# Editing a nanobody against a DUF3783 domain-containing protein

The target is a DUF3783 domain-containing protein from Phascolarctobacterium.

Target sequence: MQKIILAYNFTPERLQALKLICMMLRTQLRAVTREELLQPVGYLAGLPEVASVSEAYSGDEGQEEMLLMCGFSRQDLDRLLAAIKKGKLRQVALKAMLTPTNCTWSGLQLLQELSQEHAYMHGKNAGK

Starting nanobody, numbered sequentially along the chain rather than by an antibody scheme: EVQLVESGGGLVQPGGSLRLSCAASGFTFSVQIFGWFRQAPGQEREFVALIDLDDDNRDYEDSAKGRFTISRDNAKNTVYLQMNSLKPEDTGVYFCAAEAQIDDGNVFDFYWGQGTQVTVSS

Predicted structure:
Amino acid sequence: MQKIILAYNFTPERLQALKLICMMLRTQLRAVTREELLQPVGYLAGLPEVASVSEAYSGDEGQEEMLLMCGFSRQDLDRLLAAIKKGKLRQVALKAMLTPTNCTWSGLQLLQELSQEHAYMHGKNAGK
Amino acid sequence: EVQLVESGGGLVQPGGSLRLSCAASGFTFSVQIFGWFRQAPGQEREFVALIDLDDDNRDYEDSAKGRFTISRDNAKNTVYLQMNSLKPEDTGVYFCAAEAQIDDGNVFDFYWGQGTQVTVSS
Repeated sequence: MQKIILAYNFTPERLQALKLICMMLRTQLRAVTREELLQPVGYLAGLPEVASVSEAYSGDEGQEEMLLMCGFSRQDLDRLLAAIKKGKLRQVALKAMLTPTNCTWSGLQLLQELSQEHAYMHGKNAGK
Repeated sequence: EVQLVESGGGLVQPGGSLRLSCAASGFTFSVQIFGWFRQAPGQEREFVALIDLDDDNRDYEDSAKGRFTISRDNAKNTVYLQMNSLKPEDTGVYFCAAEAQIDDGNVFDFYWGQGTQVTVSS
């Protein structure tokens, strides 16, 4: 599959910084809209076997920045993370790879899952 | 067929000037963003400058500010990089890049020229 990044909830300024990274890494970029949060991430990534949904998202949940790396090797991921740290973005808290398991999840579901996992890991580490 | 054709590279002495050009053709949509990047031997490709179509916004790498000027001629679909006060550190292959917006403007793909050599020899 074509390498592509799905970007959720980026401001225009941070999206521009991500575009520069994608230019340098020769990776396609999709800026996912709020209305598309119910779409399966595999559909947005261009997997032909994953169907779209007709309902548009109109809620206010799932506001955090998220990157979903589609078609990335581990080496591709390492290059992206280094570029984020080196450049103006510095970090993006929620990041995931597209997998056979999550490809049918909506972006909203993935945002919620990653946000819960991120909060648990930081709370657990802080209690130590 | 999308093409970016760069020209204007060459050998110059320190303190000299060069003007790079990049002509874009074959795009289905108007080119929204042009950029210039450079790559020195043994180094990663680095950002130099970009220019937006609609707002004429320009951005530069810190080392280029005050010395380099990006501009575009929309009638010719061409971007330029005026490089003044050149230093040996500016030596490298300079690449033109263009953003294509696919679909309804939510998907971005990026195209590159072949590069043009700039050598600033002391």

All structures and binding effects described here are computed, not measured.

## 1. F to Y at position 110

Which way does predicted affinity move with F to Y at position 110?

Upward. In the binder's CDR3, F110 rests against the target's helix residues K19, C22 and M23. Y110 keeps C22 and M23 but trades K19 for the loop residue T27. Binder V107 also gains contact with target Q28, while binder D103 loses its salt bridge to target R30. The added hydroxyl may suit the polar surroundings where helix meets loop. This mutant becomes the current lead.

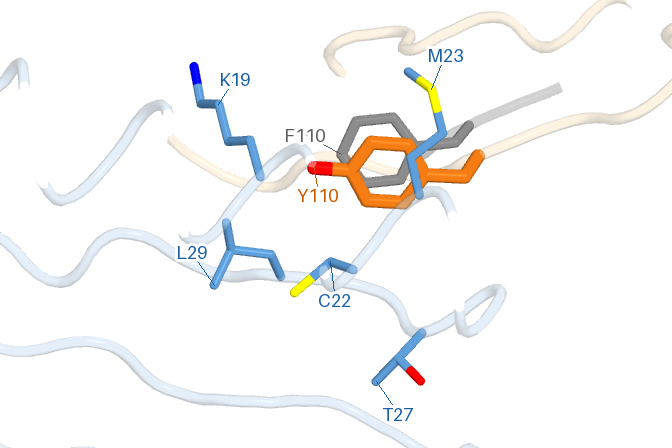
F to Y at position 110, with the old side chain in gray, the new one in orange and target K19, C22, M23, T27 and L29 in blue. Only one of the repeated predictions is pictured each time, with dashes for its possible hydrogen bonds; only those that persist from model to model count as bonds in the text.

## 2. Y to N at position 110

What affinity change is expected from Y to N at position 110?

An increase. Where the ring only leaned on the target, N110 hydrogen-bonds to the backbone of target C22 and T27 and lies against M23 and R26. A small amide that pairs with exposed backbone plausibly fits better here than an aromatic ring. Other contacts shift too: binder I33 meets target K19, and binder E99 gains target M23 but loses its salt bridge to K19. N110 is carried forward.

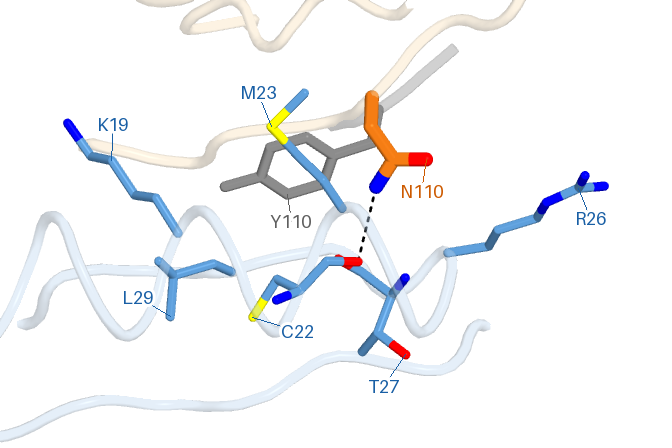
Y to N at position 110, with target K19, C22, M23, R26, T27 and L29.

## 3. E to W at position 99

Is E to W at position 99 likely to harm binding?

Yes, the predicted harm is large. E99 in CDR3 lies against target K19 and M23, and W99 extends that reach to C22 and L29. However, binder I33, L50 and N106 lose their packing against target M23, L20 and A31, respectively. The bulky indole seems to win its contacts at its neighbors' expense, and it removes a negative charge beside target K19. The current lead keeps E99.

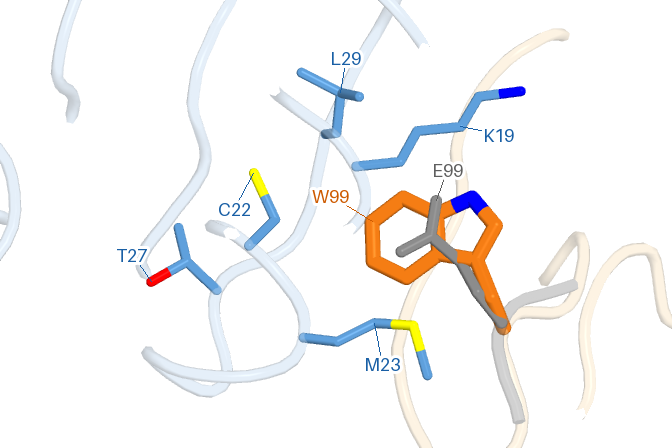
E to W at position 99, with target K19, C22, M23, T27 and L29.

## 4. F to V at position 108

If only mutants that improve binding are worth making, does F to V at position 108 qualify?

It doesn't; predicted binding goes down. F108 in CDR3 pairs its backbone with that of target L29, in a strand, and packs against both L29 and K19. V108 retains the L29 contacts but falls short of K19, and binder N106 loses its backbone pairing with target A31. Valine apparently offers too little in return for the ring, so F108 stays.

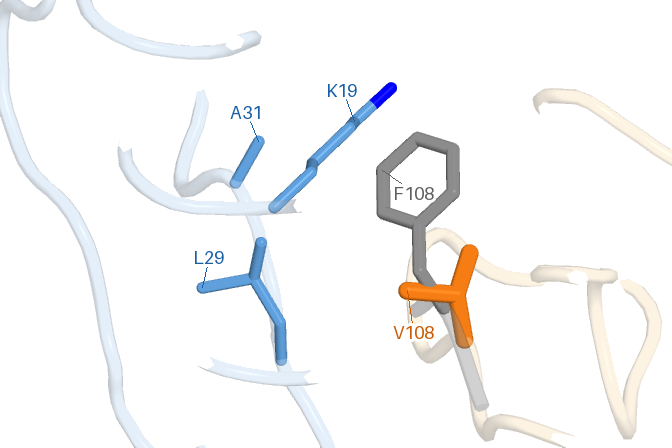
F to V at position 108, with target K19, L29 and A31.

## 5. D to L at position 109

In which direction does D to L at position 109 move the computed affinity?

Sharply downward. D109 in CDR3 both touches target Q28 and hydrogen-bonds to it. Leucine preserves the touch but has no polar side-chain atom to offer the glutamine amide, which probably explains the drop. Binder I33 also parts from target K19, and a restored salt bridge from binder D103 to target R30 does not compensate. The edit is dropped.

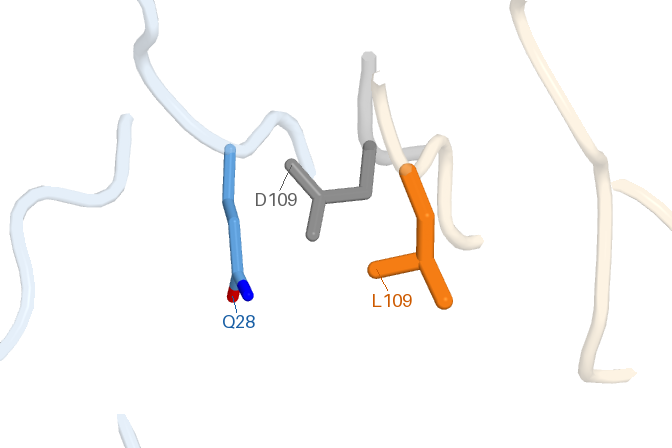
D to L at position 109, with target Q28.

## 6. F to T at position 108

How is affinity expected to change with F to T at position 108?

It increases. T108 gives up the ring's packing against target K19 and L29, keeps the backbone pairing with L29 and adds a side-chain hydrogen bond to that same backbone. Binder Q32 gains a hydrogen bond to target K19. Threonine is nearly the shape of valine, which fares worse here, so the hydroxyl is the likely advantage. The current lead now carries T108 and N110.

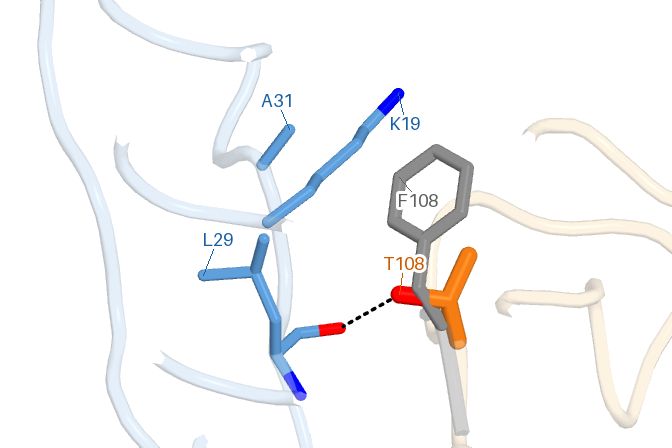
F to T at position 108, with target K19, L29 and A31.

## 7. I to V at position 33

Is binding likely to suffer from I to V at position 33?

Yes, it is predicted to weaken. I33 in CDR1 sits against K19 and M23, one turn apart on the target helix. Valine, a carbon shorter, loses K19 and only grazes M23. With no other contacts changing, lost reach is the simplest explanation. I33 is retained.

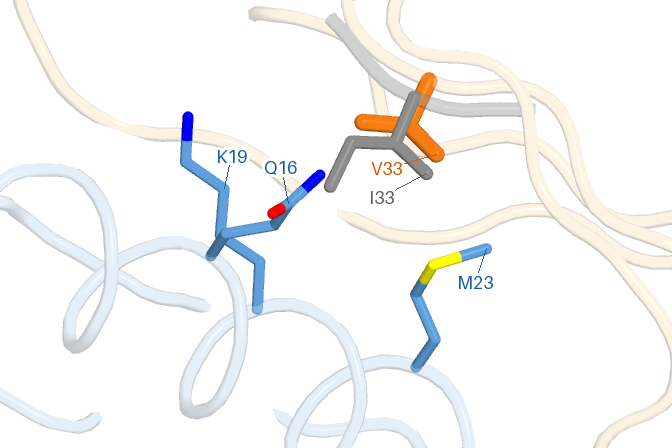
I to V at position 33, with target Q16, K19 and M23.

## 8. L to I at position 50

With a budget only for tighter binders, does L to I at position 50 make the cut?

It doesn't; modelled binding falls steeply. L50 in CDR2 just brushes target Q16 and L20, whereas I50 settles against L20. That looks like a gain, so the contacts do not explain the result. Branching closer to the backbone might strain the binder locally. The current lead keeps L50.

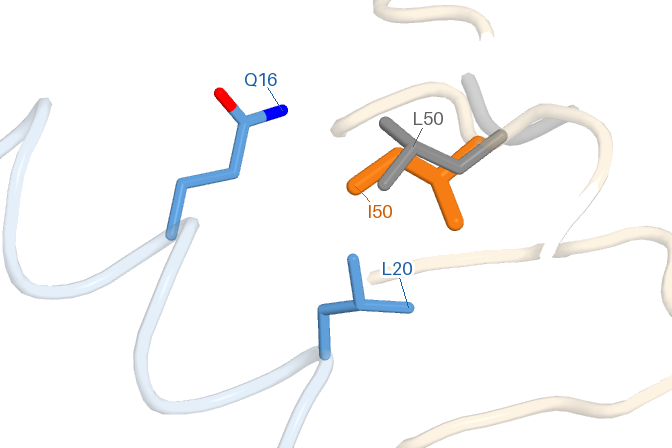
L to I at position 50, with target Q16 and L20.

## 9. A to V at position 98

Where does predicted affinity go with A to V at position 98?

Nowhere; it stays about level. A98, at the base of CDR3, makes only glancing contact with target M23, and the same holds for V98. The extra bulk appears to be tolerated without adding anything useful. The edit is not carried forward.

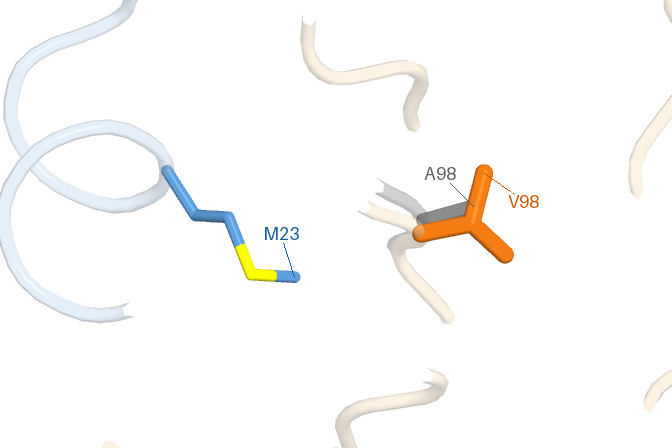
A to V at position 98, with target M23.

## 10. I to L at position 102

What is the expected affinity change for I to L at position 102?

A large decrease. Either side chain at this CDR3 position only skims target Q28. Elsewhere, binder N106 loses a hydrogen bond to the backbone of target A31 and binder W112 comes away from target M23, although binder D104 gains a salt bridge to target R30. The effect may be indirect, with isoleucine helping to hold the loop's shape. I102 stays.

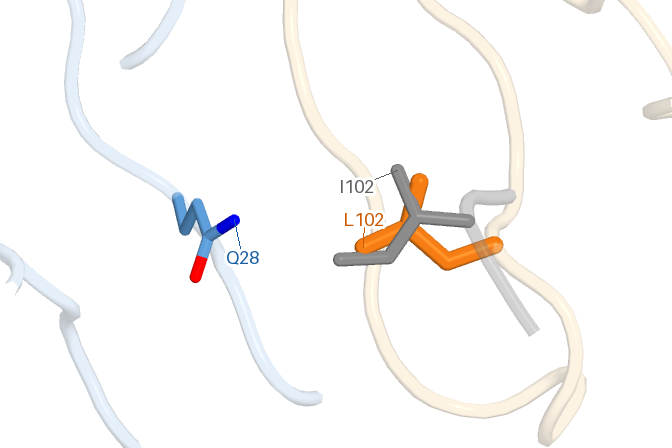
I to L at position 102, with target Q28.

## 11. I to S at position 102

Is I to S at position 102 likely to be harmful to binding?

Yes, it is predicted to be very harmful. I102 has only a marginal contact with target Q28, yet with small, polar serine the binder can no longer be placed reliably on the target. Taken with the leucine result, this suggests that CDR3 depends on isoleucine's particular shape. The current lead is unchanged.

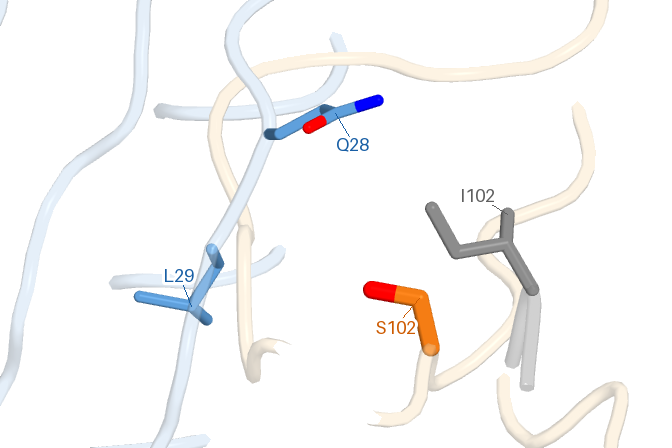
I to S at position 102, laid onto the earlier design's pose, with target Q28 and L29.

## 12. I to Y at position 33

If stronger binding is the requirement, does I to Y at position 33 meet it?

It doesn't; computed binding is far weaker. I33 fits against target K19 and M23, while the tyrosine mutant yields no trustworthy bound structure from which to read contacts. If valine is too short for this spot, a phenol ring may well be too large. I33 remains.

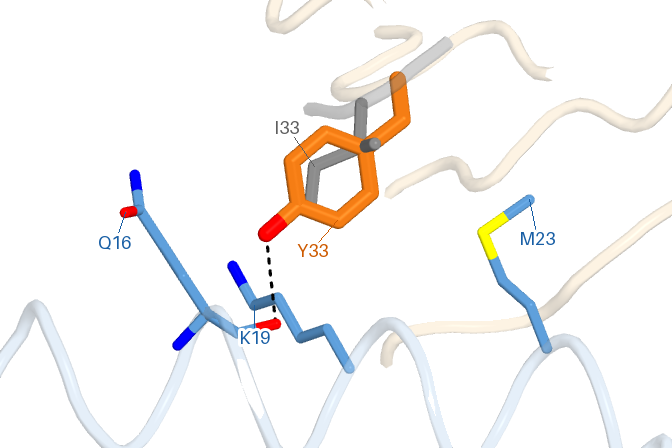
I to Y at position 33, with target Q16, K19 and M23.

## 13. D to R at position 109

Which way does modelled affinity shift with D to R at position 109?

Far downward. A short acid that hydrogen-bonds to target Q28 gives way to a long, positive side chain, and the binding arrangement becomes uncertain. Arginine can donate hydrogen bonds, but like leucine it cannot take over aspartate's role as an acceptor, which may be what this site needs. D109 is kept.

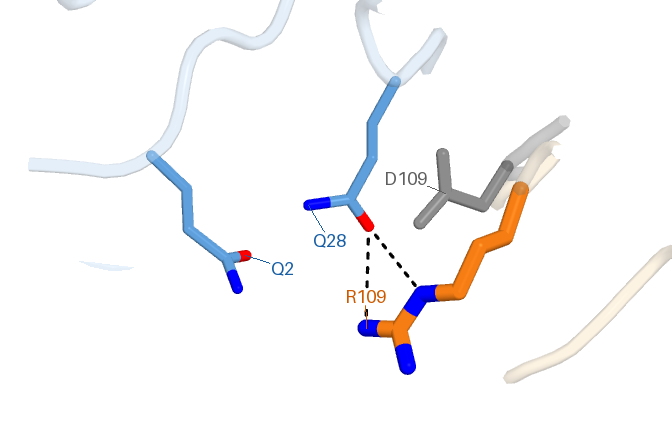
D to R at position 109, with target Q2 and Q28.

## 14. N to L at position 110

What is N to L at position 110 expected to do to affinity?

Lower it greatly. Leucine is close to asparagine in size, but its side chain cannot hydrogen-bond to the backbone of target C22 and T27. No dependable complex emerges, so its own contacts are unknown. The result suggests that asparagine's polarity matters, beyond its being smaller than a ring. The current lead keeps N110.

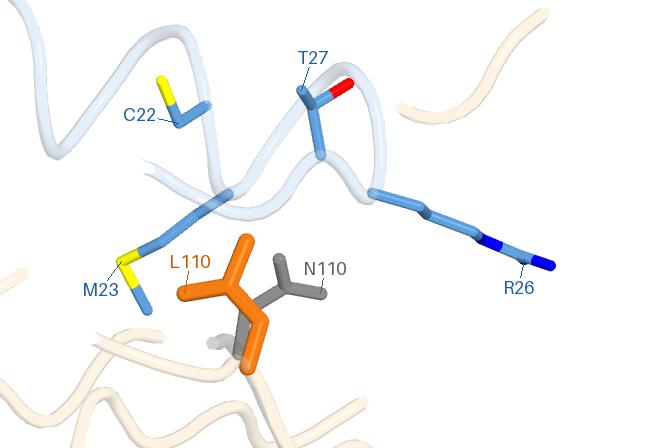
N to L at position 110, with target C22, M23, R26 and T27.

## 15. L to D at position 50

Is L to D at position 50 likely to hurt binding?

Yes, severely, according to the prediction. Of leucine's faint contacts with target Q16 and L20, aspartate keeps only the latter. Binder Q32 and I33 both lose hold of target K19, and binder N106 loses its backbone pairing with target A31. A charge beside the target's hydrophobic L20 is plausibly costly, though the isoleucine result implies that shape matters too. L50 stays.

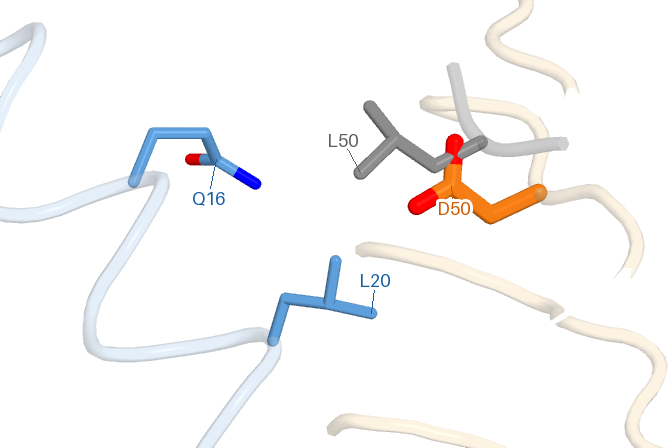
L to D at position 50, with target Q16 and L20.

## 16. N to Y at position 106

Does N to Y at position 106 belong on a shortlist of edits that improve binding?

It doesn't; predicted binding drops a long way. N106 in CDR3 hydrogen-bonds to target R30 and E36, and engages the backbone of target A31 through both its side chain and its own backbone. Y106 merely rests against R30. Losing that polar network is the probable cause, and the edit is set aside.

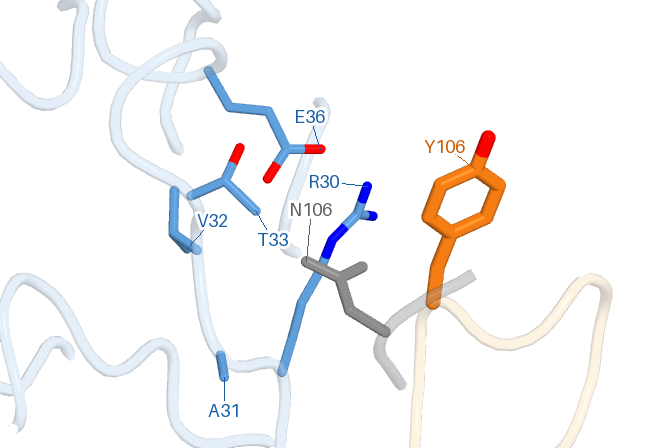
N to Y at position 106, with target R30, A31, V32, T33 and E36.

## 17. D to E at position 59

In which direction does predicted affinity move with D to E at position 59?

Steeply downward. D59 in CDR2 forms a salt bridge with K88 in a target loop, and E59 forms it too, so the contacts leave the loss unexplained. The longer, more flexible side chain might hold the bridge in a less favorable geometry. The current lead retains D59.

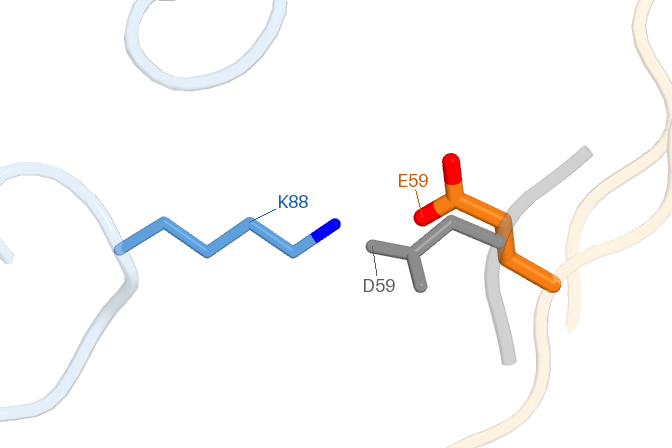
D to E at position 59, with target K88.

## 18. N to Y at position 110

What affinity change is expected from N to Y at position 110?

A large decrease. The amide that bonds to the backbone of target C22 and T27 is gone, and the binder has no convincing placement. Tyrosine does give a defined complex in mutant 1, which differs only in having F108 instead of T108, so the effects of these positions seem to depend on each other. N110 stays.

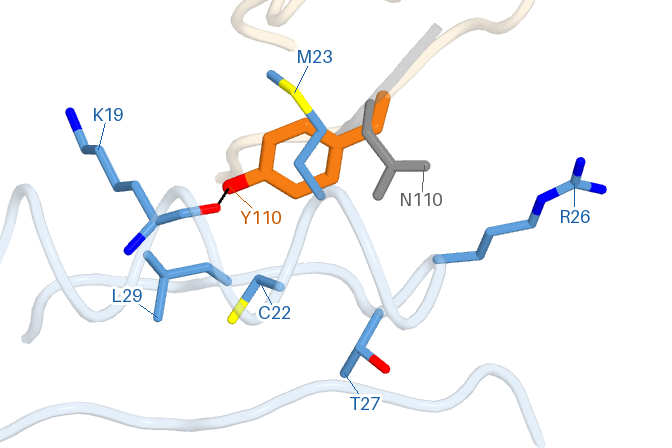
N to Y at position 110, with target K19, C22, M23, R26, T27 and L29.

## Which design comes out best?

Mutant 6 does. It differs from the start by F to T at position 108 and F to N at position 110. Its predicted binding is far better than the starting design's, and its interface is modelled with confidence.

Final sequence: EVQLVESGGGLVQPGGSLRLSCAASGFTFSVQIFGWFRQAPGQEREFVALIDLDDDNRDYEDSAKGRFTISRDNAKNTVYLQMNSLKPEDTGVYFCAAEAQIDDGNVTDNYWGQGTQVTVSS

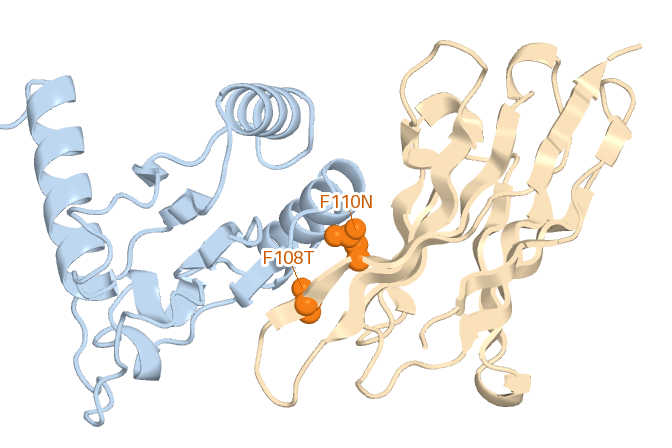
The whole final complex, with the target in pale blue, the binder in pale orange and the side chains that differ from the start as orange spheres.

## What does this target want from a binder?

The predictions favor short, polar CDR3 side chains along the target's strand and adjoining loop. Binder N106 bonds to target R30, A31 and E36, binder T108 to the backbone of target L29, binder D109 to target Q28, and binder N110 to the backbone of target C22 and T27. That means an amide at 106 and 110, a small hydroxyl-bearing residue at 108 and a short acid at 109.

Against the target helix, the modelled interface relies mostly on packing. Binder I33 and E99 cover target K19 and M23, with a medium-sized aliphatic side chain favored at 33. Framework F37, F47 and W112 together cover target L20, M23 and M24, though no edit tests them.

The predictions disfavor large rings at binder positions 33, 99 and 106, nonpolar substitutes at 108 to 110, tyrosine in place of N110 and arginine at 109. They also favor leaving L50, D59 and I102 alone. Even conservative edits there carry a large computed cost, so neither a faint contact nor a preserved salt bridge shows that a position is free to change.